# Side-chain changes in a minibinder against a Saccharothrix DUF2795 protein

This site on a DUF2795 domain-containing protein from Saccharothrix posed a problem of mixed chemistry. Nonpolar L27, I31, P36 and V39 lay beside charged R23, D28, R43 and K47, so a binder had to accommodate both kinds of surface at close quarters. All structures and binding effects described here were predicted by computation, not measured.

Target sequence: MPEPTVRDHLRDCLAEVAFPASRNTLLDAAIGHGDPTAVQALREIPKRDYADLSAVFAAVSAEDPGA

Starting sequence of the 94-residue binder: SPREEAREYAKILIRLAETFERLVAGDPEIDEDDVEIAKRIIDAFIFLLRQKGLGEDADKVEREASREISRAVRESGSSAEVYRAVIEILKQYL

Predicted structure:
Amino acid sequence: MPEPTVRDHLRDCLAEVAFPASRNTLLDAAIGHGDPTAVQALREIPKRDYADLSAVFAAVSAEDPGA
Amino acid sequence: SPREEAREYAKILIRLAETFERLVAGDPEIDEDDVEIAKRIIDAFIFLLRQKGLGEDADKVEREASREISRAVRESGSSAEVYRAVIEILKQYL
């Protein structure tokens, strides 16, 4: 079975979030779930409002350059 | 019971904070994002305490967190020590 991706963690933690949402709102949701993978990903994205979950995914992908 | 539920949540938040303490352990500098995350971890616990009708406990945790996080920032200058301050506060609730 495939391992949960960062996107899987984010989708789970952010399922109840009302968008648009600030980065702090997203962090609060992930922290509330106690999910370090989600919190780590959200720590790296810009402090701004996100229109929807897809925008969060795009920002997370942009901040994960590989090395 | 409300208090047992709060204790179990404290354990979850301790593990989260320990993960980040380990993640940043090699960094000699404090990062504002770590201070913010540490504050939000303890705020999540405070929120749960208030929701469970443990407002006096929540007020105590809030005062201790304000003091101890500020002290860690001022005195240690490392993100790991900021997470450690949160961990030690949560452990007192166990």

Each mutant carried one change and was compared with the template, the best design up to that point.

## Helix 1 and target residues 31–40

The first change, F20→W, replaced a binder ring that rested on target P36, V39 and Q40. Per the model, it probably impaired recognition severely. The tryptophan exchanged P36 for target R43, and binder D33 lost its salt bridge to target R23. The larger ring may have fitted only by shifting the helices.

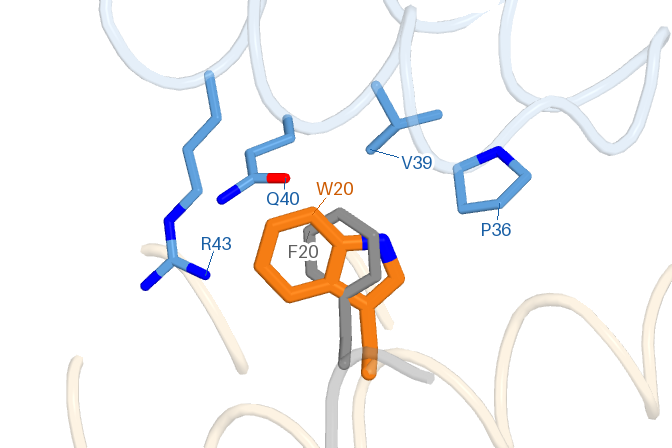
F20→W beside target P36, V39, Q40 and R43, with the old side chain gray, the new one orange and target residues blue. Here and below, any dashes link polar atoms that lie close in one sampled model; only those that persist from model to model count as bonds in the text.

Binder L16 lay against target I31, G34, P36 and V39. L16→D gave a far worse predicted binder. The aspartate only grazed this patch, probably because a short, charged side chain gives up water there without gaining a partner.

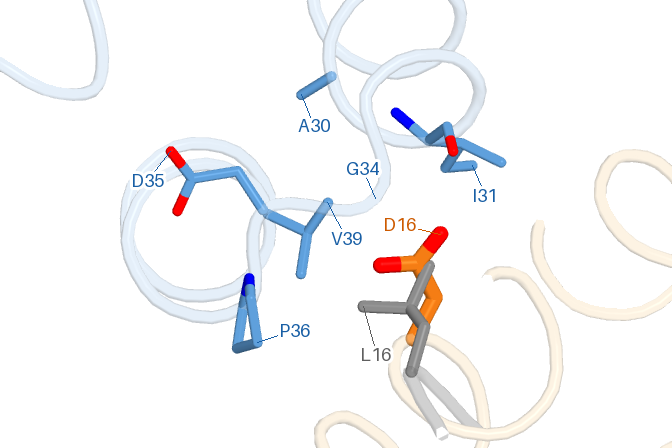
L16→D with target I31, G34, D35, P36 and V39.

Binder L23 leaned on target Q40. The modelled effect of L23→R was a probable improvement, and this mutant became the template. The arginine hydrogen-bonded to Q40, plausibly suiting that amide better than leucine had. Binder E36 also gained salt bridges to target R23 and K47, while binder D31 and D33 lost theirs, so the benefit may have been partly indirect.

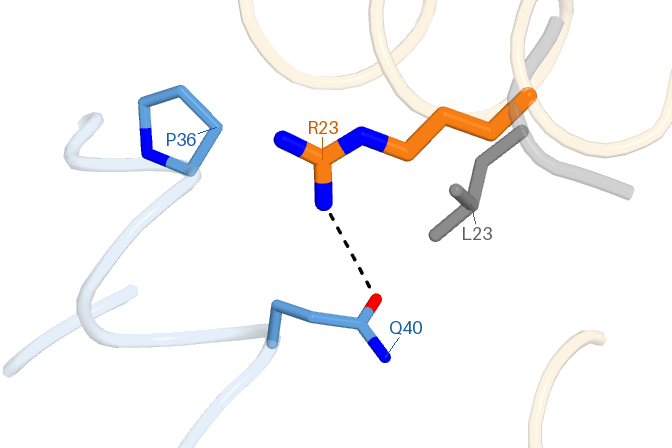
L23→R with target P36 and Q40.

## Helix 2 at target D28

Binder R40 ran along target N24, L27 and I31 and formed a salt bridge with D28. The R40→S mutant was predicted to bind less strongly. Serine hydrogen-bonded to D28 and still touched I31, but apparently could not replace the charge and long reach of arginine.

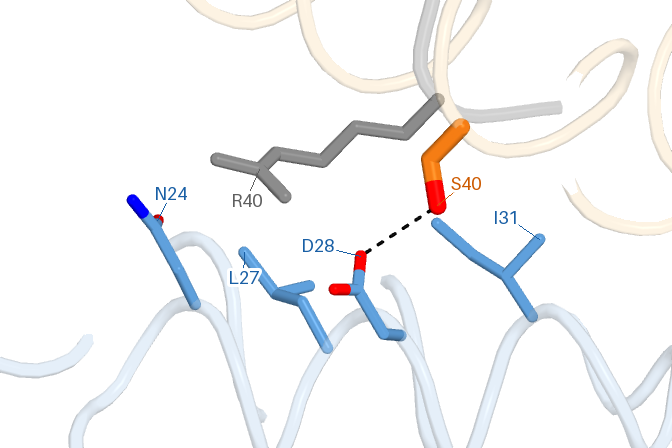
R40→S with target N24, L27, D28 and I31.

## The surface around target I31 and V39

In the template, binder L16 touched target I31, G34 and P36. With L16→Y, recognition was expected to deteriorate sharply. No reliable bound arrangement emerged, perhaps because the rigid phenol was too bulky so close to the target backbone.

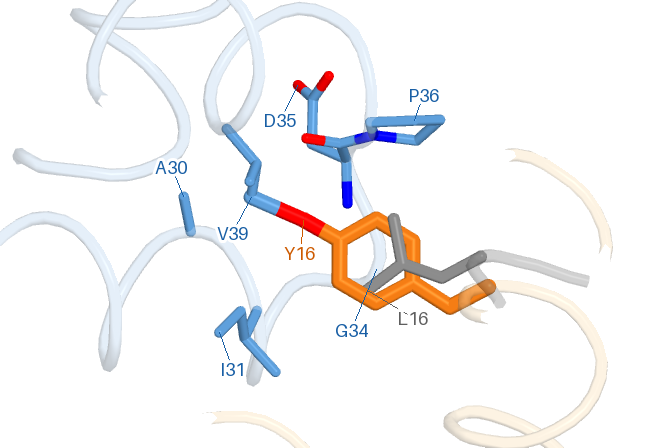
L16→Y with target I31, G34, P36 and V39.

F20→H changed the binder ring covering target P36, V39 and Q40. By the model's reckoning, this mutant was a much weaker binder than the template. Its placement was uncertain, but a polar imidazole plausibly made a poor cover for proline and valine.

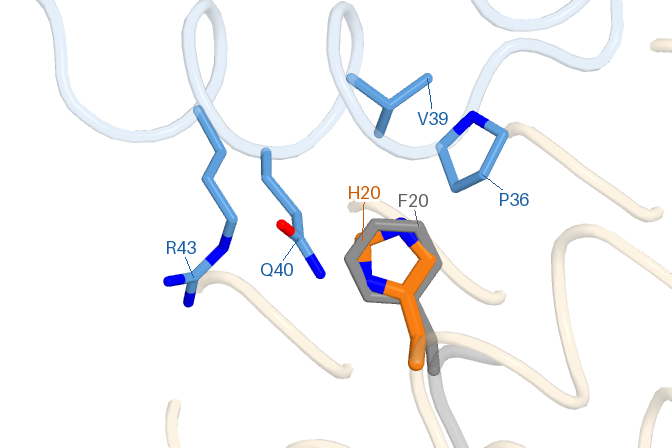
F20→H with target P36, V39, Q40 and R43.

Binder I37 sat against target V39 and R43. Per the model, I37→E probably did severe harm to recognition. The complex could not be placed with confidence. Although R43 offered an opposite charge, burying a carboxylate beside V39 likely cost more than pairing could repay.

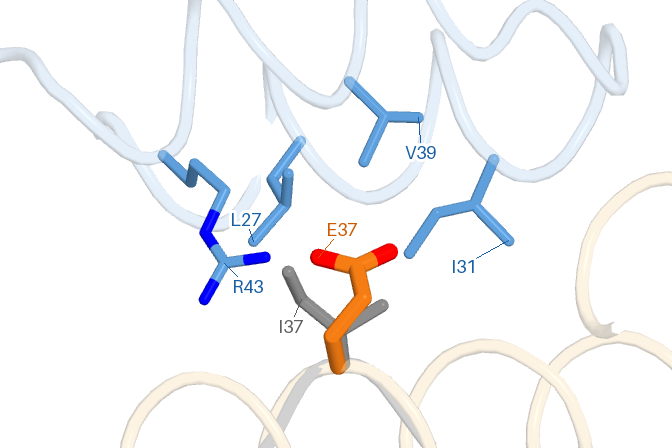
I37→E laid onto the template's pose, with target L27, I31, V39 and R43.

Binder I41 only brushed target I31. I41→R yielded a much worse binder in the prediction, with no dependable docked structure. So light a contact did not explain the loss, though a long, charged side chain may have found no room at the nonpolar patch.

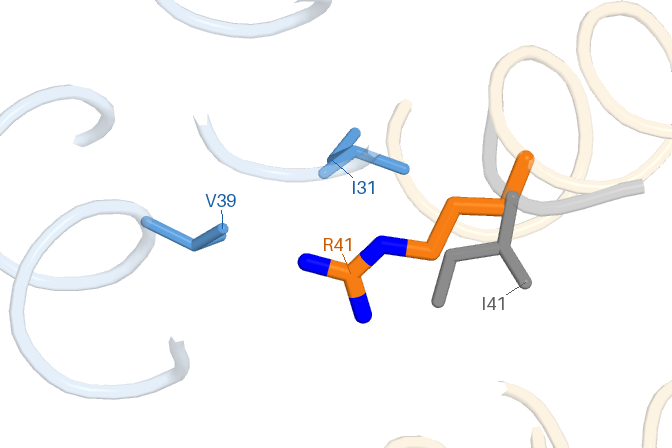
I41→R laid onto the template's pose, with target I31 and V39.

F20→M removed the binder ring from target P36, V39 and Q40. Its computed effect was probably a wash, and the template was retained. Methionine held on to V39 alone, while the salt bridges shifted from binder E36 back to D31 and D33. Considered with tryptophan and histidine, this suggested that nonpolar character and moderate size mattered more than aromaticity.

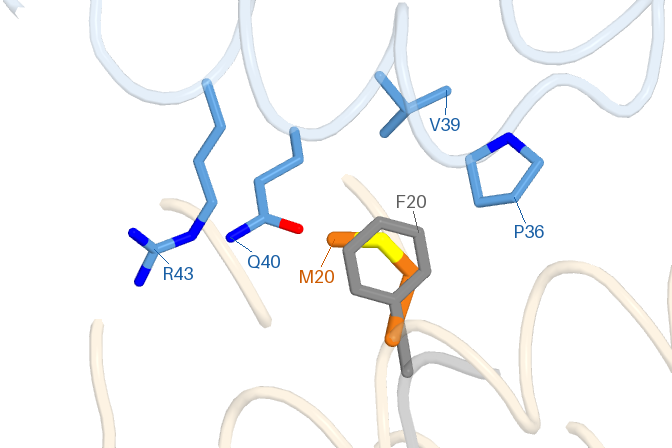
F20→M with target P36, V39, Q40 and R43.

L16→M lengthened the binder side chain facing target I31, G34 and P36. The mutant probably bound less strongly, according to the model. Methionine also reached target D35 and V39, but binder T19 came away from P36 and binder R40 from I31. Leucine's compact, branched shape seemed to fit better than any replacement tried.

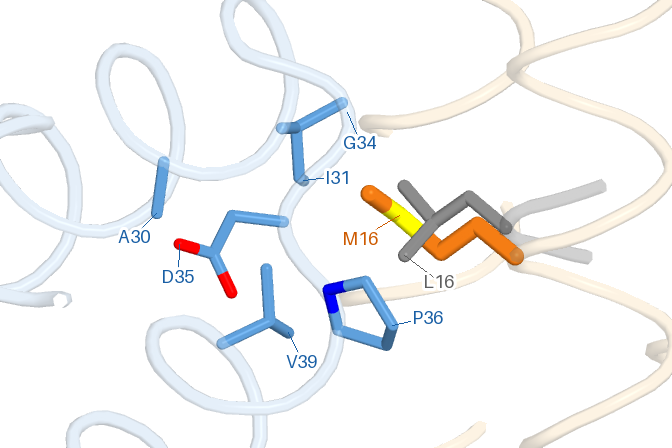
L16→M with target I31, G34, D35, P36 and V39.

I37→Y put a ring where the binder had met target V39 and R43. Recognition was predicted to deteriorate greatly. Tyrosine hydrogen-bonded to target R23 and lay on L27 and R43, but left V39, and binder E36 lost its bridge to target R23. Like the glutamate result, this pointed to a need for compact hydrocarbon here.

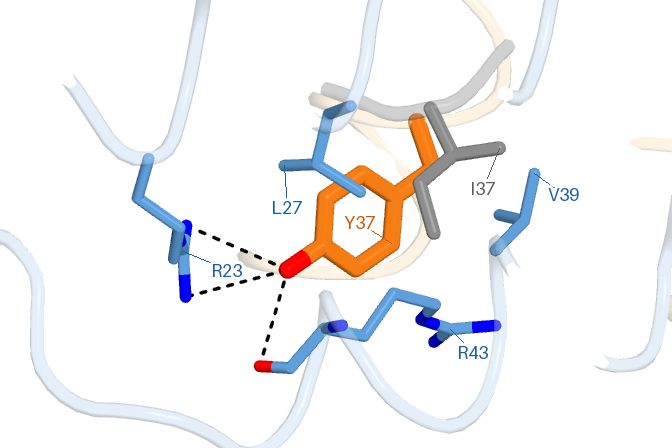
I37→Y with target R23, L27, V39 and R43.

## The rim of the interface

Binder Y9 made only glancing contact with target G32. By the model's reckoning, the Y9→M mutant was a stronger binder, and it became the template. Methionine touched G32 just as lightly, but binder L16 now reached target V39, binder I37 reached target L27, and binder R40 hydrogen-bonded to target N24. Removing the ring may have let both helices settle more closely.

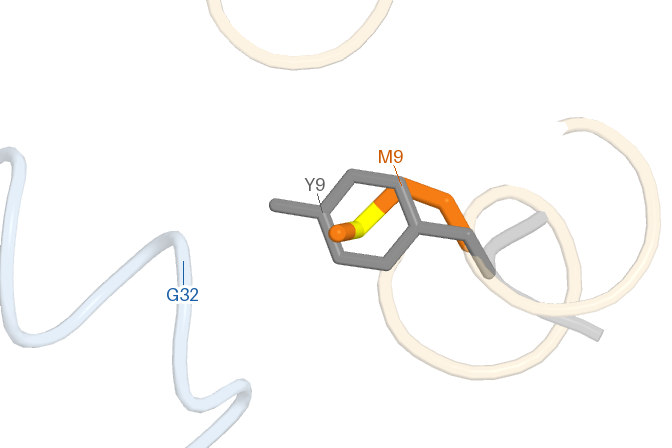
Y9→M with target G32.

Binder F47 had no persistent contact with the target. Per the model, F47→R probably left recognition intact, and it was not adopted. The arginine merely skimmed target D28, apparently too loosely to profit from the opposite charge.

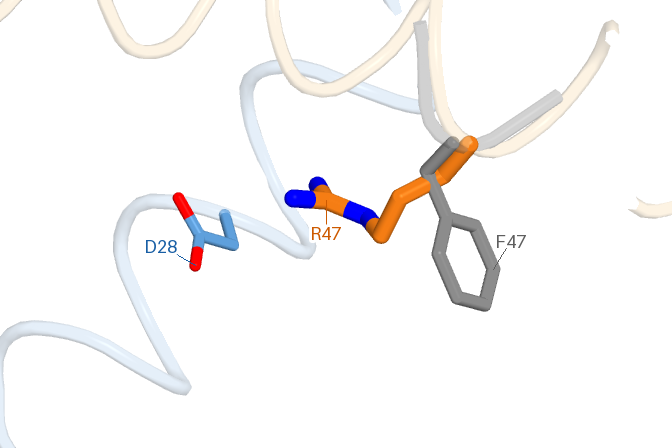
F47→R with target D28.

Binder A44 lay just within reach of target I31. A44→D produced a worse predicted binder. The aspartate pressed against target I31 and D28, and binder R40 lost its hydrogen bond to target N24. Repulsion between the neighboring carboxylates was the likely cause.

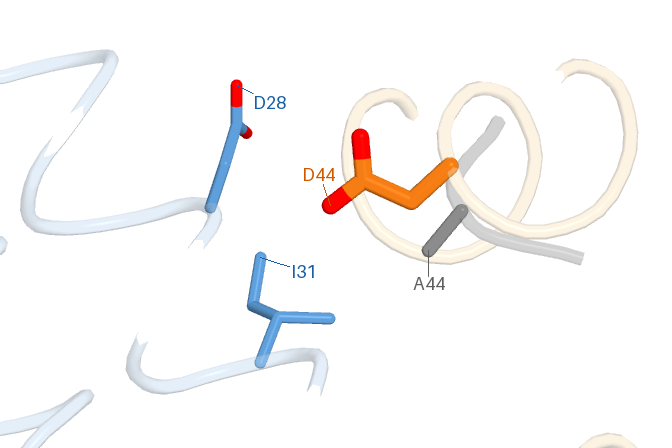
A44→D with target D28 and I31.

Binder I12 scarcely met target H33 and G34. The modelled result of I12→R was a probable draw, so the template stayed. The arginine lay more fully against both residues, and binder R23 picked up a hydrogen bond to target Q40, yet these peripheral contacts seemed to add little.

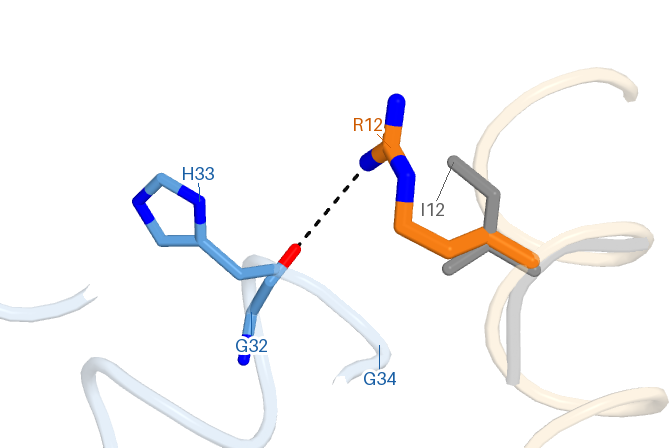
I12→R with target G32, H33 and G34.

Binder T19 rested on target P36. The T19→H mutant was predicted to bind about as strongly and was not kept. Histidine preserved the contact, and binder R23 engaged target Q40 more closely. This edge position probably had space for a larger polar group.

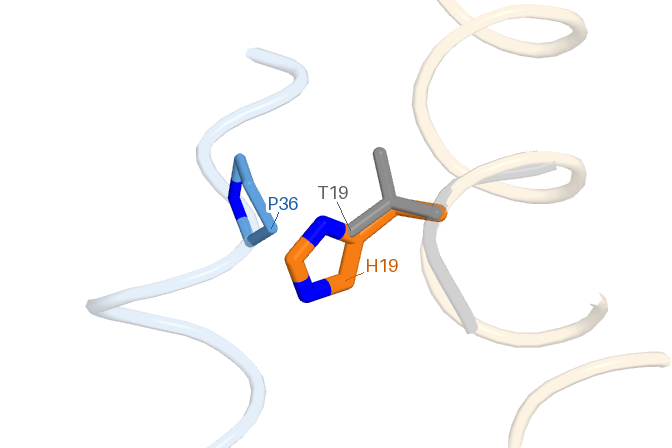
T19→H with target P36.

Binder D33 only grazed target R43. With D33→A, recognition was expected to continue essentially unaltered, and the template stood. Alanine made similarly faint contact, suggesting that the carboxylate had contributed little. Binder E36 also lost its bridge to target K47 without evident cost.

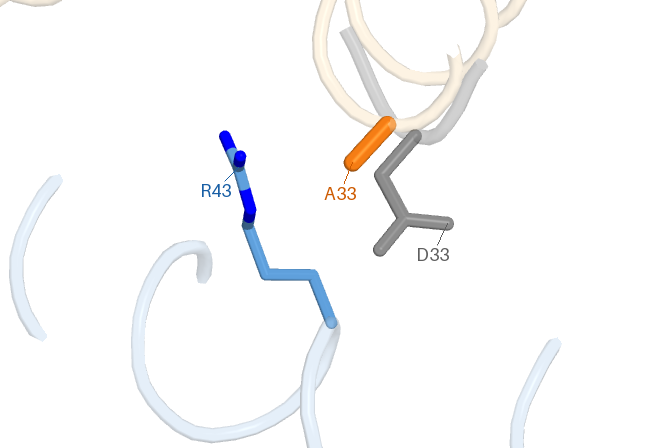
D33→A with target R43.

## The interface as a whole

The best design combined L23→R and Y9→M. It was predicted to bind far better than the starting design, with a confidently modelled interface.

Final sequence: SPREEAREMAKILIRLAETFERRVAGDPEIDEDDVEIAKRIIDAFIFLLRQKGLGEDADKVEREASREISRAVRESGSSAEVYRAVIEILKQYL

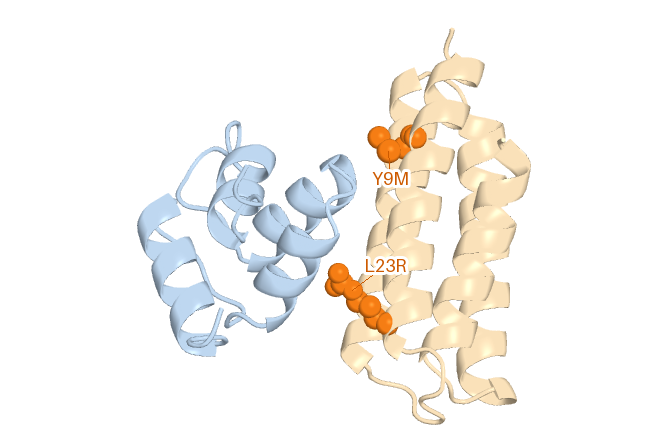
The final complex, with the target pale blue, the binder pale orange and side chains that differ from the start as orange spheres.

The predictions favored a closely fitted nonpolar center over target L27, I31, P36 and V39. On the binder, this meant leucine at 16, isoleucine at 37 and 41, and phenylalanine or methionine at 20, with L13 and T19 adding packing. Around that center, binder R40 supplied a long, positive side chain for target N24 and D28. Binder D34 paired with target R43, and binder E36 with target R23 and K47, although these acidic pairings varied among mutants.

Arginine was preferred to leucine at binder position 23, and methionine to tyrosine at 9, though neither held a steady target contact in the final model. Binder positions 12, 19, 33 and 47 tolerated the changes tried. The predictions disfavored charge at binder positions 16, 37 and 41, large rings at 16 and 37, tryptophan or histidine at 20, a short side chain at 40, and an acid at 44 beside target D28.